Biochemist: How does a binder grip a surface where greasy side chains lie among polar loops? That is the problem at this site on HypA, a hydrogenase maturation factor from an Altiarchaeales archaeon.

The target: MQMHEFSIAADIVDSAIKEAEDHKAKKIKEILLEIGQLTLINPEQLEFAIQSTASDTIADGLKIRIEILPVEIECEEKHRNKVEYRGKDYFLFLSELKCPECGKPVRIISGKECILKRIVAE

The starting nanobody: QVQLQESGGGLVQAGGSLRLSCAASAAGVTLDVMGWYRQAPGKERAAAAAALDNGGTFAADSVKGRFTISRDNAKNTVYLQMNSLKPEDTAVYYCAALSLSGIPKSYWGQGTQVTVSS

Modelled complex:
Amino acid sequence: MQMHEFSIAADIVDSAIKEAEDHKAKKIKEILLEIGQLTLINPEQLEFAIQSTASDTIADGLKIRIEILPVEIECEEKHRNKVEYRGKDYFLFLSELKCPECGKPVRIISGKECILKRIVAE
Amino acid sequence: QVQLQESGGGLVQAGGSLRLSCAASAAGVTLDVMGWYRQAPGKERAAAAAALDNGGTFAADSVKGRFTISRDNAKNTVYLQMNSLKPEDTAVYYCAALSLSGIPKSYWGQGTQVTVSS
């Protein structure tokens, strides 16, 4: 278990509890997370860490849904493409990205997200 | 506009420890990843460890459990704690950084020599 997922889990649980308390909720039933591939977050480890962190809080026993977002790129010609990060050298992968249609440099428009998208509470 | 300055290299006996530091001067540039590559004599440069600005880290299998990377985002500084050093860890260690704010851009330090004697 990497400690990085526990730090992220603590932030997620704290945010969910604060949001629920702001709306006078007494129990968090479910959360939806959007996680980009470039965050390198392991979804199974994150889910375990959230369940552990939520224990003995209003989020105890919550259902967790995780959507993994692909890497999306856009060049100056407005070609948008999805690309796969395959786990080899992260620096080389990112620094060598080019548009598969025209070969021009690209910027990353999606894939770095770590978003608490939805909270279901009562 | 990014400059990386390594420090902390040197000569150490096998089993010993060193702590590398790399400070970035990066006015107006967000560094999404900072890390360390190393190049041993006669070998190609290879990733050793990296830290993302979200707190995530990764390390090469050859150094897992022995090297710990940490990062101070406020200071744009990354540290590599190298424990239980072995002669095969002898290499030039390069600080590397990557900005993803626009077109991805990598930055490299000048390197610092680490020599592990048996």
């Amino acid at each position: 278990m990497q400690m990085h997922e526990f730090s992220i889990a603590a932030d997620i649980v704290d945010s969910a509890i604060k949001e629920a308390e702001d709306h006078k909720a007494k129990k968090i039933k479910e959360i939806l997370l959007e996680i980009g591939q470039l965050t390198l977050i392991n979804p199974e480890q994150l889910e375990f860490a959230i369940q552990s962190t939520a224990s003995d809080t209003i989020a105890d026993g919550l259902k967790i849904r995780i959507e993994i977002l692909p890497v999306e790129i856009e060049c100056e010609e407005k070609h948008r493409n999805k690309v796969e990060y395959r786990g080899k050298d992260y620096f080389l992968f990112l620094s060598e990205l080019k548009c598969p249609e025209c070969g021009k440099p690209v910027r990353i428009i999606s894939g770095k997200e770590c978003i608490l998208k939805r909270i279901v509470a009562e | 506009q990014v400059q990386l300055q390594e420090s902390g290299g040197g000569l150490v006996q096998a089993g010993g420890s060193l702590r590398l530091s790399c400070a970035a001067s990066a006015a107006g540039v967000t560094l999404d990843v900072m890390g360390w590559y190393r190049q041993a004599p006669g070998k190609e440069r290879a990733a050793a460890a990296a830290a993302l600005d979200n707190g995530g880290t990764f390390a090469a299998d050859s150094v897992k459990g022995r090297f710990t990377i940490s990062r101070d985002n406020a200071k744009n500084t990354v540290y590599l704690q190298m424990n239980s050093l072995k002669p095969e860890d002898t290499a030039v260690y390069y600080c590397a950084a990557l900005s993803l704010s626009g077109i991805p851009k990598s930055y490299w330090g000048q390197g610092t020599q680490v020599t592990v004697s048996s």

Structural biologist: It has to cover nonpolar groups without stranding polar ones. The structures and outcomes here are all model predictions, unverified by experiment. Numbering runs sequentially along each chain, not by an antibody scheme.

At the start, the binder's Val33, Tyr37, Ala96 and Leu98 meet the target's helical patch of Tyr90, Phe91 and Leu94. Binder Asp32 forms a salt bridge with target Lys112, and binder Asn54 hydrogen-bonds to the backbone of target Thr39.

Biochemist: What's the predicted binding outcome of swapping the binder's Leu52 to Phe, Ala96 to Thr, Leu98 to Ile and Leu100 to Phe?

Structural biologist: A reduction. The CDR3 swaps keep their partners, but in CDR2, Phe52 trades target Thr39 for Leu38 and Tyr90, and the Asn54 hydrogen bond disappears. The ring may displace that loop, though no swap is isolated. The starting design stays.

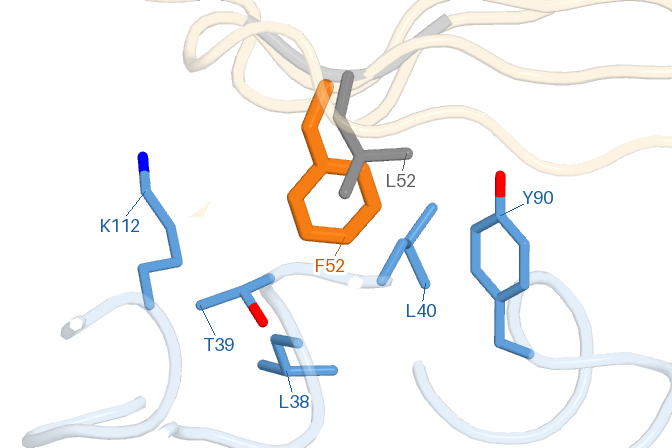
Leu52 to Phe near target Thr39, Leu40 and Tyr90, with the old side chain gray, the new one orange and target residues blue. These views use one predicted model apiece and draw its polar contacts as dashes; the discussion ignores those that don't recur across predictions.

Biochemist: With Phe58 to Gln in CDR2, what would you anticipate?

Structural biologist: A predicted improvement. Phe58 only grazes target Leu40, whereas Gln58 hydrogen-bonds to target Tyr85. An amide, which can both donate and accept, probably suits this polar loop better than a ring. This becomes the running best.

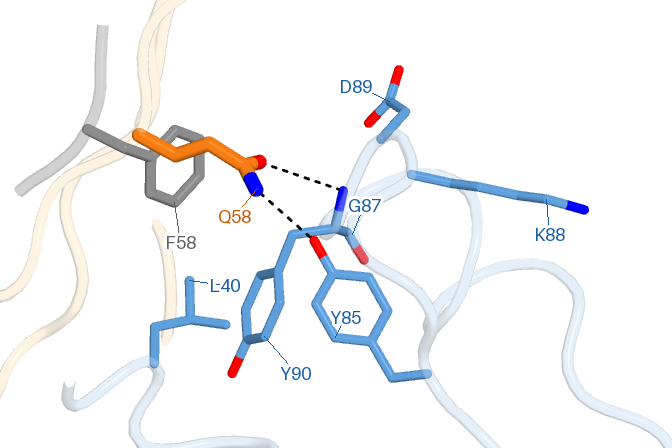
Phe58 to Gln, with target Leu40, Tyr85 and Gly87 through Tyr90.

Biochemist: Is a design with Leu52 to Gln, Leu98 to Phe, Gly102 to Ser and Ile103 to Tyr better, worse or the same?

Structural biologist: Much worse, by prediction. The model finds no convincing placement for the binder, so there are no new contacts to read. Leu52, Leu98 and Ile103 all make nonpolar contacts in the running best, but I can't apportion blame.

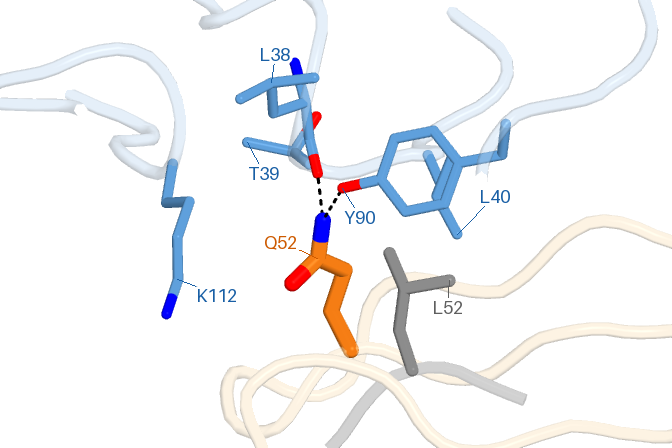
Leu52 to Gln, with target Thr39, Leu40 and Tyr90.

Biochemist: Briefly, what is the expected effect of Ile103 to Pro and Pro104 to Ile in CDR3?

Structural biologist: They are expected to enhance binding. Position 103 loosens its hold on target Pro105 and Val106. But where Pro104 made only glancing contact, Ile104 nestles against target Leu94, Leu97, Val106 and Ile108, and forms a backbone-to-backbone hydrogen bond with Val106. Proline has no backbone NH, so moving it plausibly permits that bond. Both swaps carry forward.

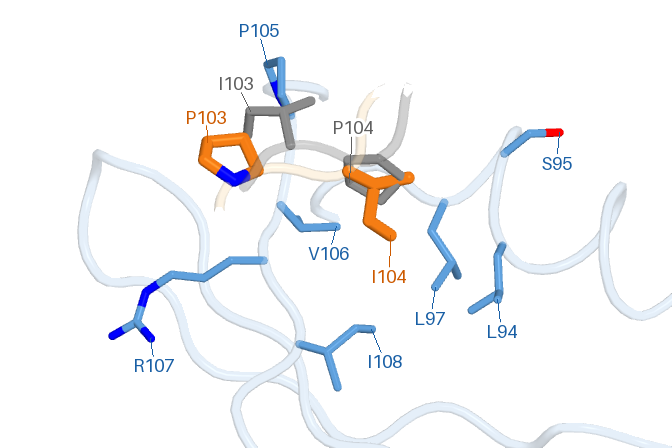
Ile103 to Pro and Pro104 to Ile, with target Leu94, Leu97 and Pro105 through Ile108.

Biochemist: What's the predicted outcome of Leu98 to Val with Ile104 to Phe?

Structural biologist: A large reduction. Val98 no longer reaches target Ser95. Phe104 keeps the backbone bond but loses side-chain contact with target Leu97, Val106 and Ile108, and binder Trp108 leaves target Phe91. The ring may fit poorly, or valine may be too short at 98.

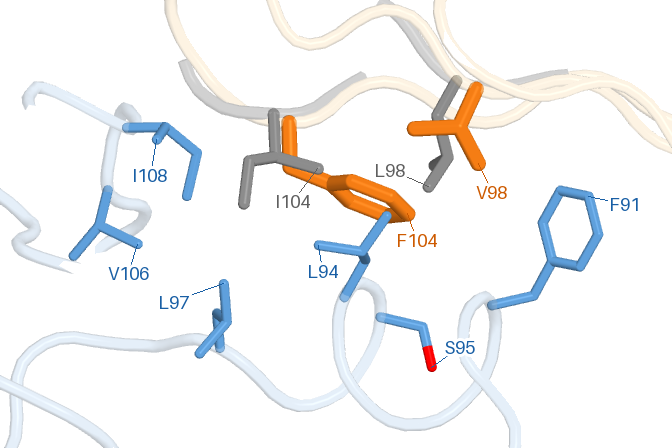
Leu98 to Val and Ile104 to Phe, with target Phe91, Leu94, Leu97 and Ile108.

Biochemist: And if you tried Val33 to Gln with Leu98 to Phe?

Structural biologist: I'd anticipate a decline. Gln33, in CDR1, still lies against target Tyr90 and Phe91 and adds a hydrogen bond to Tyr90. Phe98 keeps leucine's partners. Binder Trp108 loses target Phe91, but the contacts don't clearly explain the result.

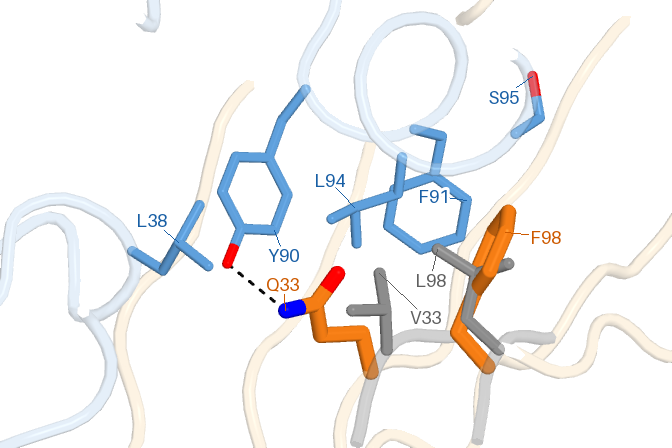
Val33 to Gln and Leu98 to Phe, with target Tyr90, Phe91 and Leu94.

Biochemist: Is Leu52 to Gln with Ile104 to Pro better, worse or the same?

Structural biologist: Predicted to be far worse, although Gln52 gains hydrogen bonds to target Tyr90 and the backbone of Leu38 and Thr39. Pro104 loses the backbone bond to target Val106 and retains only Leu94. That loss, or the cost of stripping water from an amide at 52, may outweigh the gains.

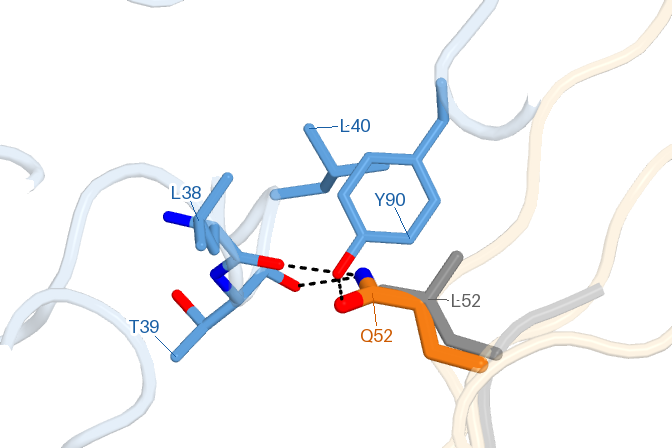
Leu52 to Gln, with target Leu38, Thr39, Leu40 and Tyr90.

Biochemist: What is the expected effect of Asp32 to Met, Val33 to Pro, Gly102 to Leu and Ile104 to Ala?

Structural biologist: They should diminish binding sharply, and no reliable complex emerges. Methionine cannot form the salt bridge to target Lys112, alanine removes most of the side chain at 104, and the other swaps could restrict their loops. Any of these might contribute.

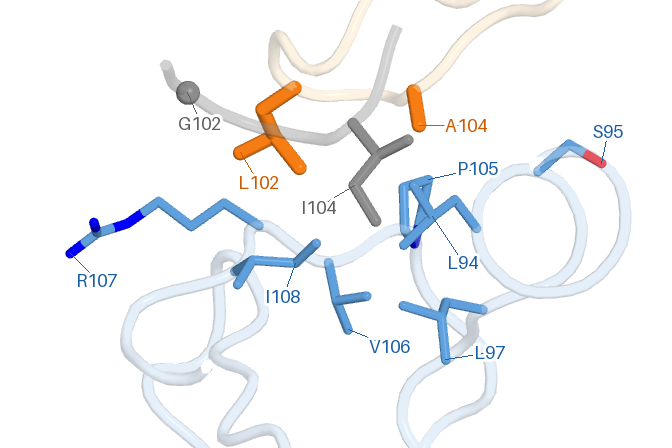
Gly102 to Leu and Ile104 to Ala, with target Leu94, Leu97 and Val106 through Ile108.

Biochemist: What's the predicted outcome of Gly56 to Ala, Leu98 to Ile, Ile104 to Val and Ser106 to Lys?

Structural biologist: An improvement. Ala56 rests against target His4, which glycine only brushed, and Lys106 reaches target Ser95, where serine had no stable partner. Ile98 gives up Ser95 but holds target Phe91 and Leu94. Val104 keeps the backbone bond while shedding isoleucine's nonpolar contacts, so those seem dispensable here. The credit belongs to the set, which becomes the running best.

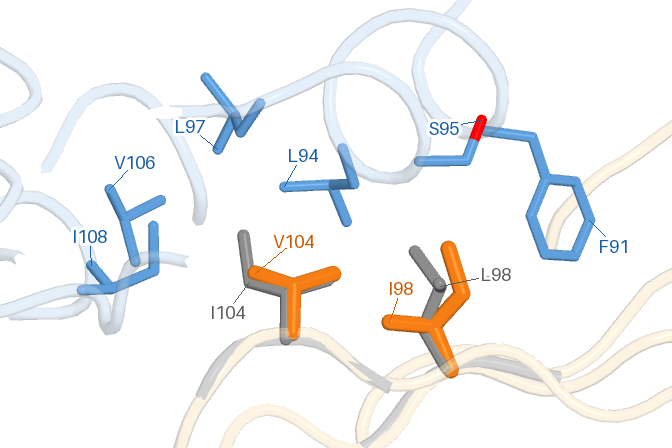
Leu98 to Ile and Ile104 to Val, with target Phe91, Leu94, Ser95 and Val106.

Biochemist: What would you anticipate from Asp32 to Pro, Gln58 to Leu, Pro103 to Leu and Lys106 to Tyr?

Structural biologist: A steep predicted decline. In the running best, Gln58 hydrogen-bonds to target Tyr85 and the backbone of Gly87, Asp89 and Tyr90. Leu58 offers only nonpolar contact with target Leu40 and Tyr90, and Pro32 abandons the salt bridge. Leu103 meets target Pro105 and Val106, and Tyr106 keeps Ser95, but these apparently don't offset the polar losses.

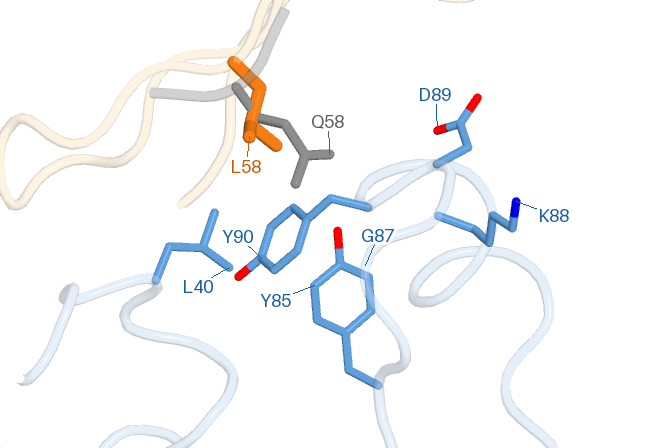
Gln58 to Leu, with target Leu40, Tyr85 and Gly87 through Tyr90.

Biochemist: Better, worse or the same with Leu52 to Phe and Ala56 to Asp?

Structural biologist: Much worse in the model. Asp56 still touches target His4, but Phe52 loses target Thr39. Binder Asn54 and Gln58 lose their bonds to the backbone of target Thr39 and Gly87, respectively. The Asn54 bond also vanished in the earlier Phe52 design, which suggests the ring disturbs CDR2.

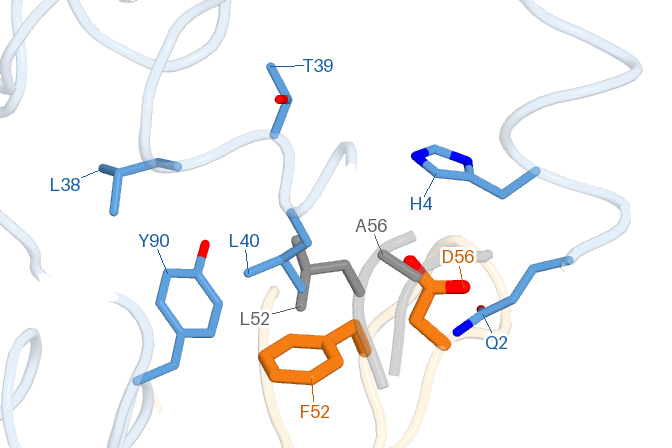
Leu52 to Phe and Ala56 to Asp, with target His4, Thr39, Leu40 and Tyr90.

Biochemist: What is the expected effect of Gln58 to Tyr with Pro103 to Met?

Structural biologist: They are expected to weaken binding. Met103 gains contact with target Glu76 and Pro105 through Arg107, but Tyr58 merely leans on target Asp89. Losing glutamine's hydrogen bonds is the likelier cause.

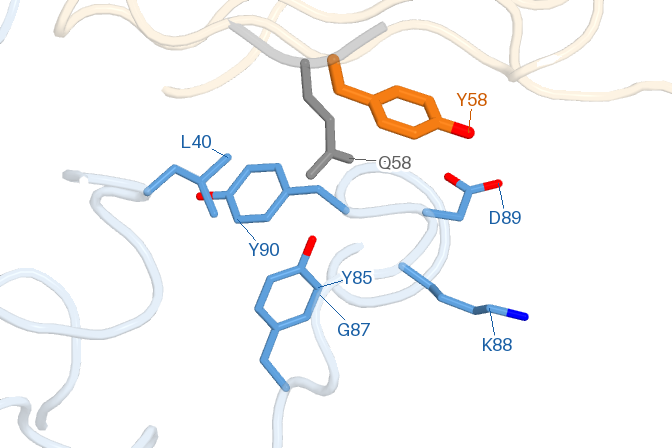
Gln58 to Tyr, with target Tyr85 and Gly87 through Tyr90.

Biochemist: What's the predicted outcome of Ala56 to Tyr with Gly102 to Trp?

Structural biologist: A large reduction. Tyr56 adds target Leu40, and Trp102 reaches target Glu76 and Arg107, while Gln58 loses its bond to the backbone of target Asp89. The bulk may strain the loops, but the contacts hardly account for so large a drop.

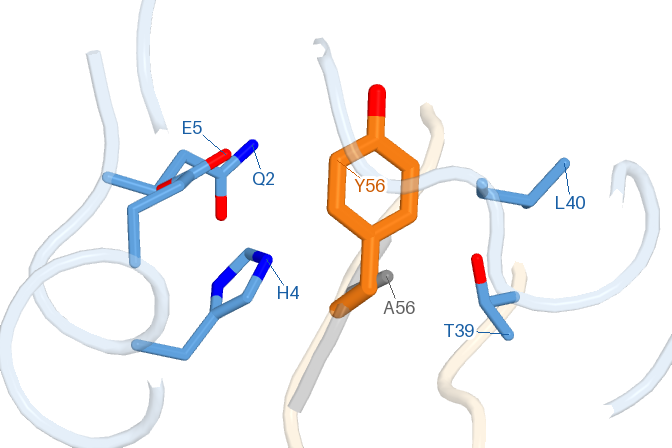
Ala56 to Tyr, with target His4, Thr39 and Leu40.

Biochemist: Suppose you tried Asp32 to Thr, Leu52 to Ile, Ala56 to Phe and Lys106 to Arg?

Structural biologist: I'd anticipate a decline. Phe56 spreads from target His4 onto Glu5, Ile8, Leu40 and Ile41, and Arg106 hydrogen-bonds to target Ser95. However, Thr32 cannot sustain the salt bridge and Ile52 loses target Thr39. Those losses may count for more than the added surface.

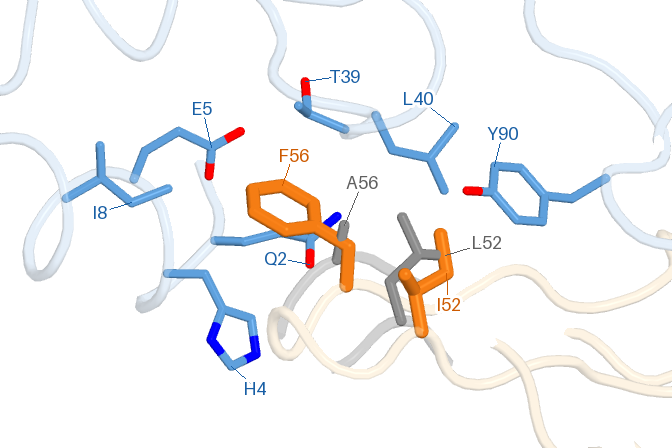
Leu52 to Ile and Ala56 to Phe, with target His4, Ile8, Thr39 and Leu40.

Biochemist: Is Gln58 to Lys alone better, worse or the same?

Structural biologist: Worse, as predicted. Lys58 touches target Leu40 and keeps the bond to the Gly87 backbone, but loses those to Tyr85, Asp89 and Tyr90. Lysine's side chain only donates hydrogen bonds, so polarity by itself seems insufficient.

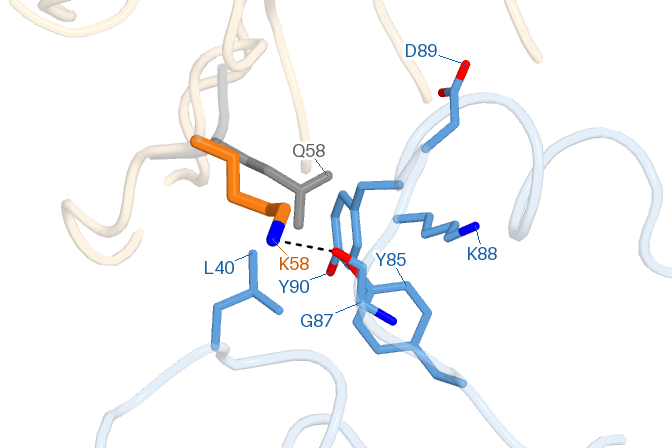
Gln58 to Lys, with target Leu40, Tyr85 and Gly87 through Tyr90.

Biochemist: What is the expected effect of Asn54 to Arg with Ser101 to Arg?

Structural biologist: They should diminish binding greatly. Arg54 gives up the bond to target Thr39 and only skims Cys114, Arg101 finds no lasting partner, and the Asp32 salt bridge is lost. Extra positive charge near target Arg107 and Lys112 may be unwelcome.

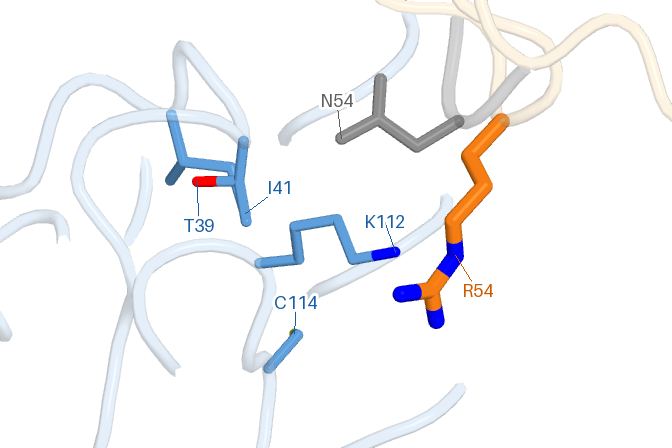
Asn54 to Arg, with target Thr39, Ile41, Lys112 and Cys114.

Biochemist: Which design is best overall?

Structural biologist: The one carrying Gly56 to Ala, Phe58 to Gln, Leu98 to Ile, Ile103 to Pro, Pro104 to Val and Ser106 to Lys. It is predicted to bind far better than the start, with a confidently modelled interface.

Its sequence: QVQLQESGGGLVQAGGSLRLSCAASAAGVTLDVMGWYRQAPGKERAAAAAALDNGATQAADSVKGRFTISRDNAKNTVYLQMNSLKPEDTAVYYCAAISLSGPVKKYWGQGTQVTVSS

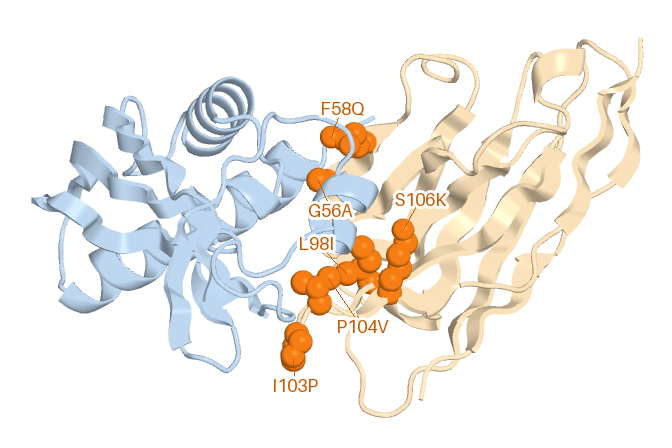
The whole final complex, with the target pale blue, the binder pale orange and side chains that differ from the start as orange spheres.

Biochemist: So what does this target want from a binder?

Structural biologist: The predictions favor a nonpolar core with precisely placed polar partners. The binder's Val33, Tyr37, Ala50, Leu52, Ala96, Ile98 and Leu100 cover target Leu40, Tyr90, Phe91, Leu94 and Ile108. Position 104 does best with valine or isoleucine, its backbone bonded to target Val106, while Ala56 and Lys106 meet target His4 and Ser95.

The clearest preference is glutamine at 58, facing the target's Tyr85 loop, since single swaps test it directly. The predictions also favor keeping Asn54 for the target's Thr39 backbone and Asp32 for target Lys112, and the best design pairs binder Asp61 with target Lys88.

They disfavor replacing Leu52, proline at 104, aromatic rings at 56, 98, 102 or 104, and arginines at 54 and 101, though that evidence comes from combined swaps. Added contact tends not to pay when it costs an existing hydrogen bond or salt bridge.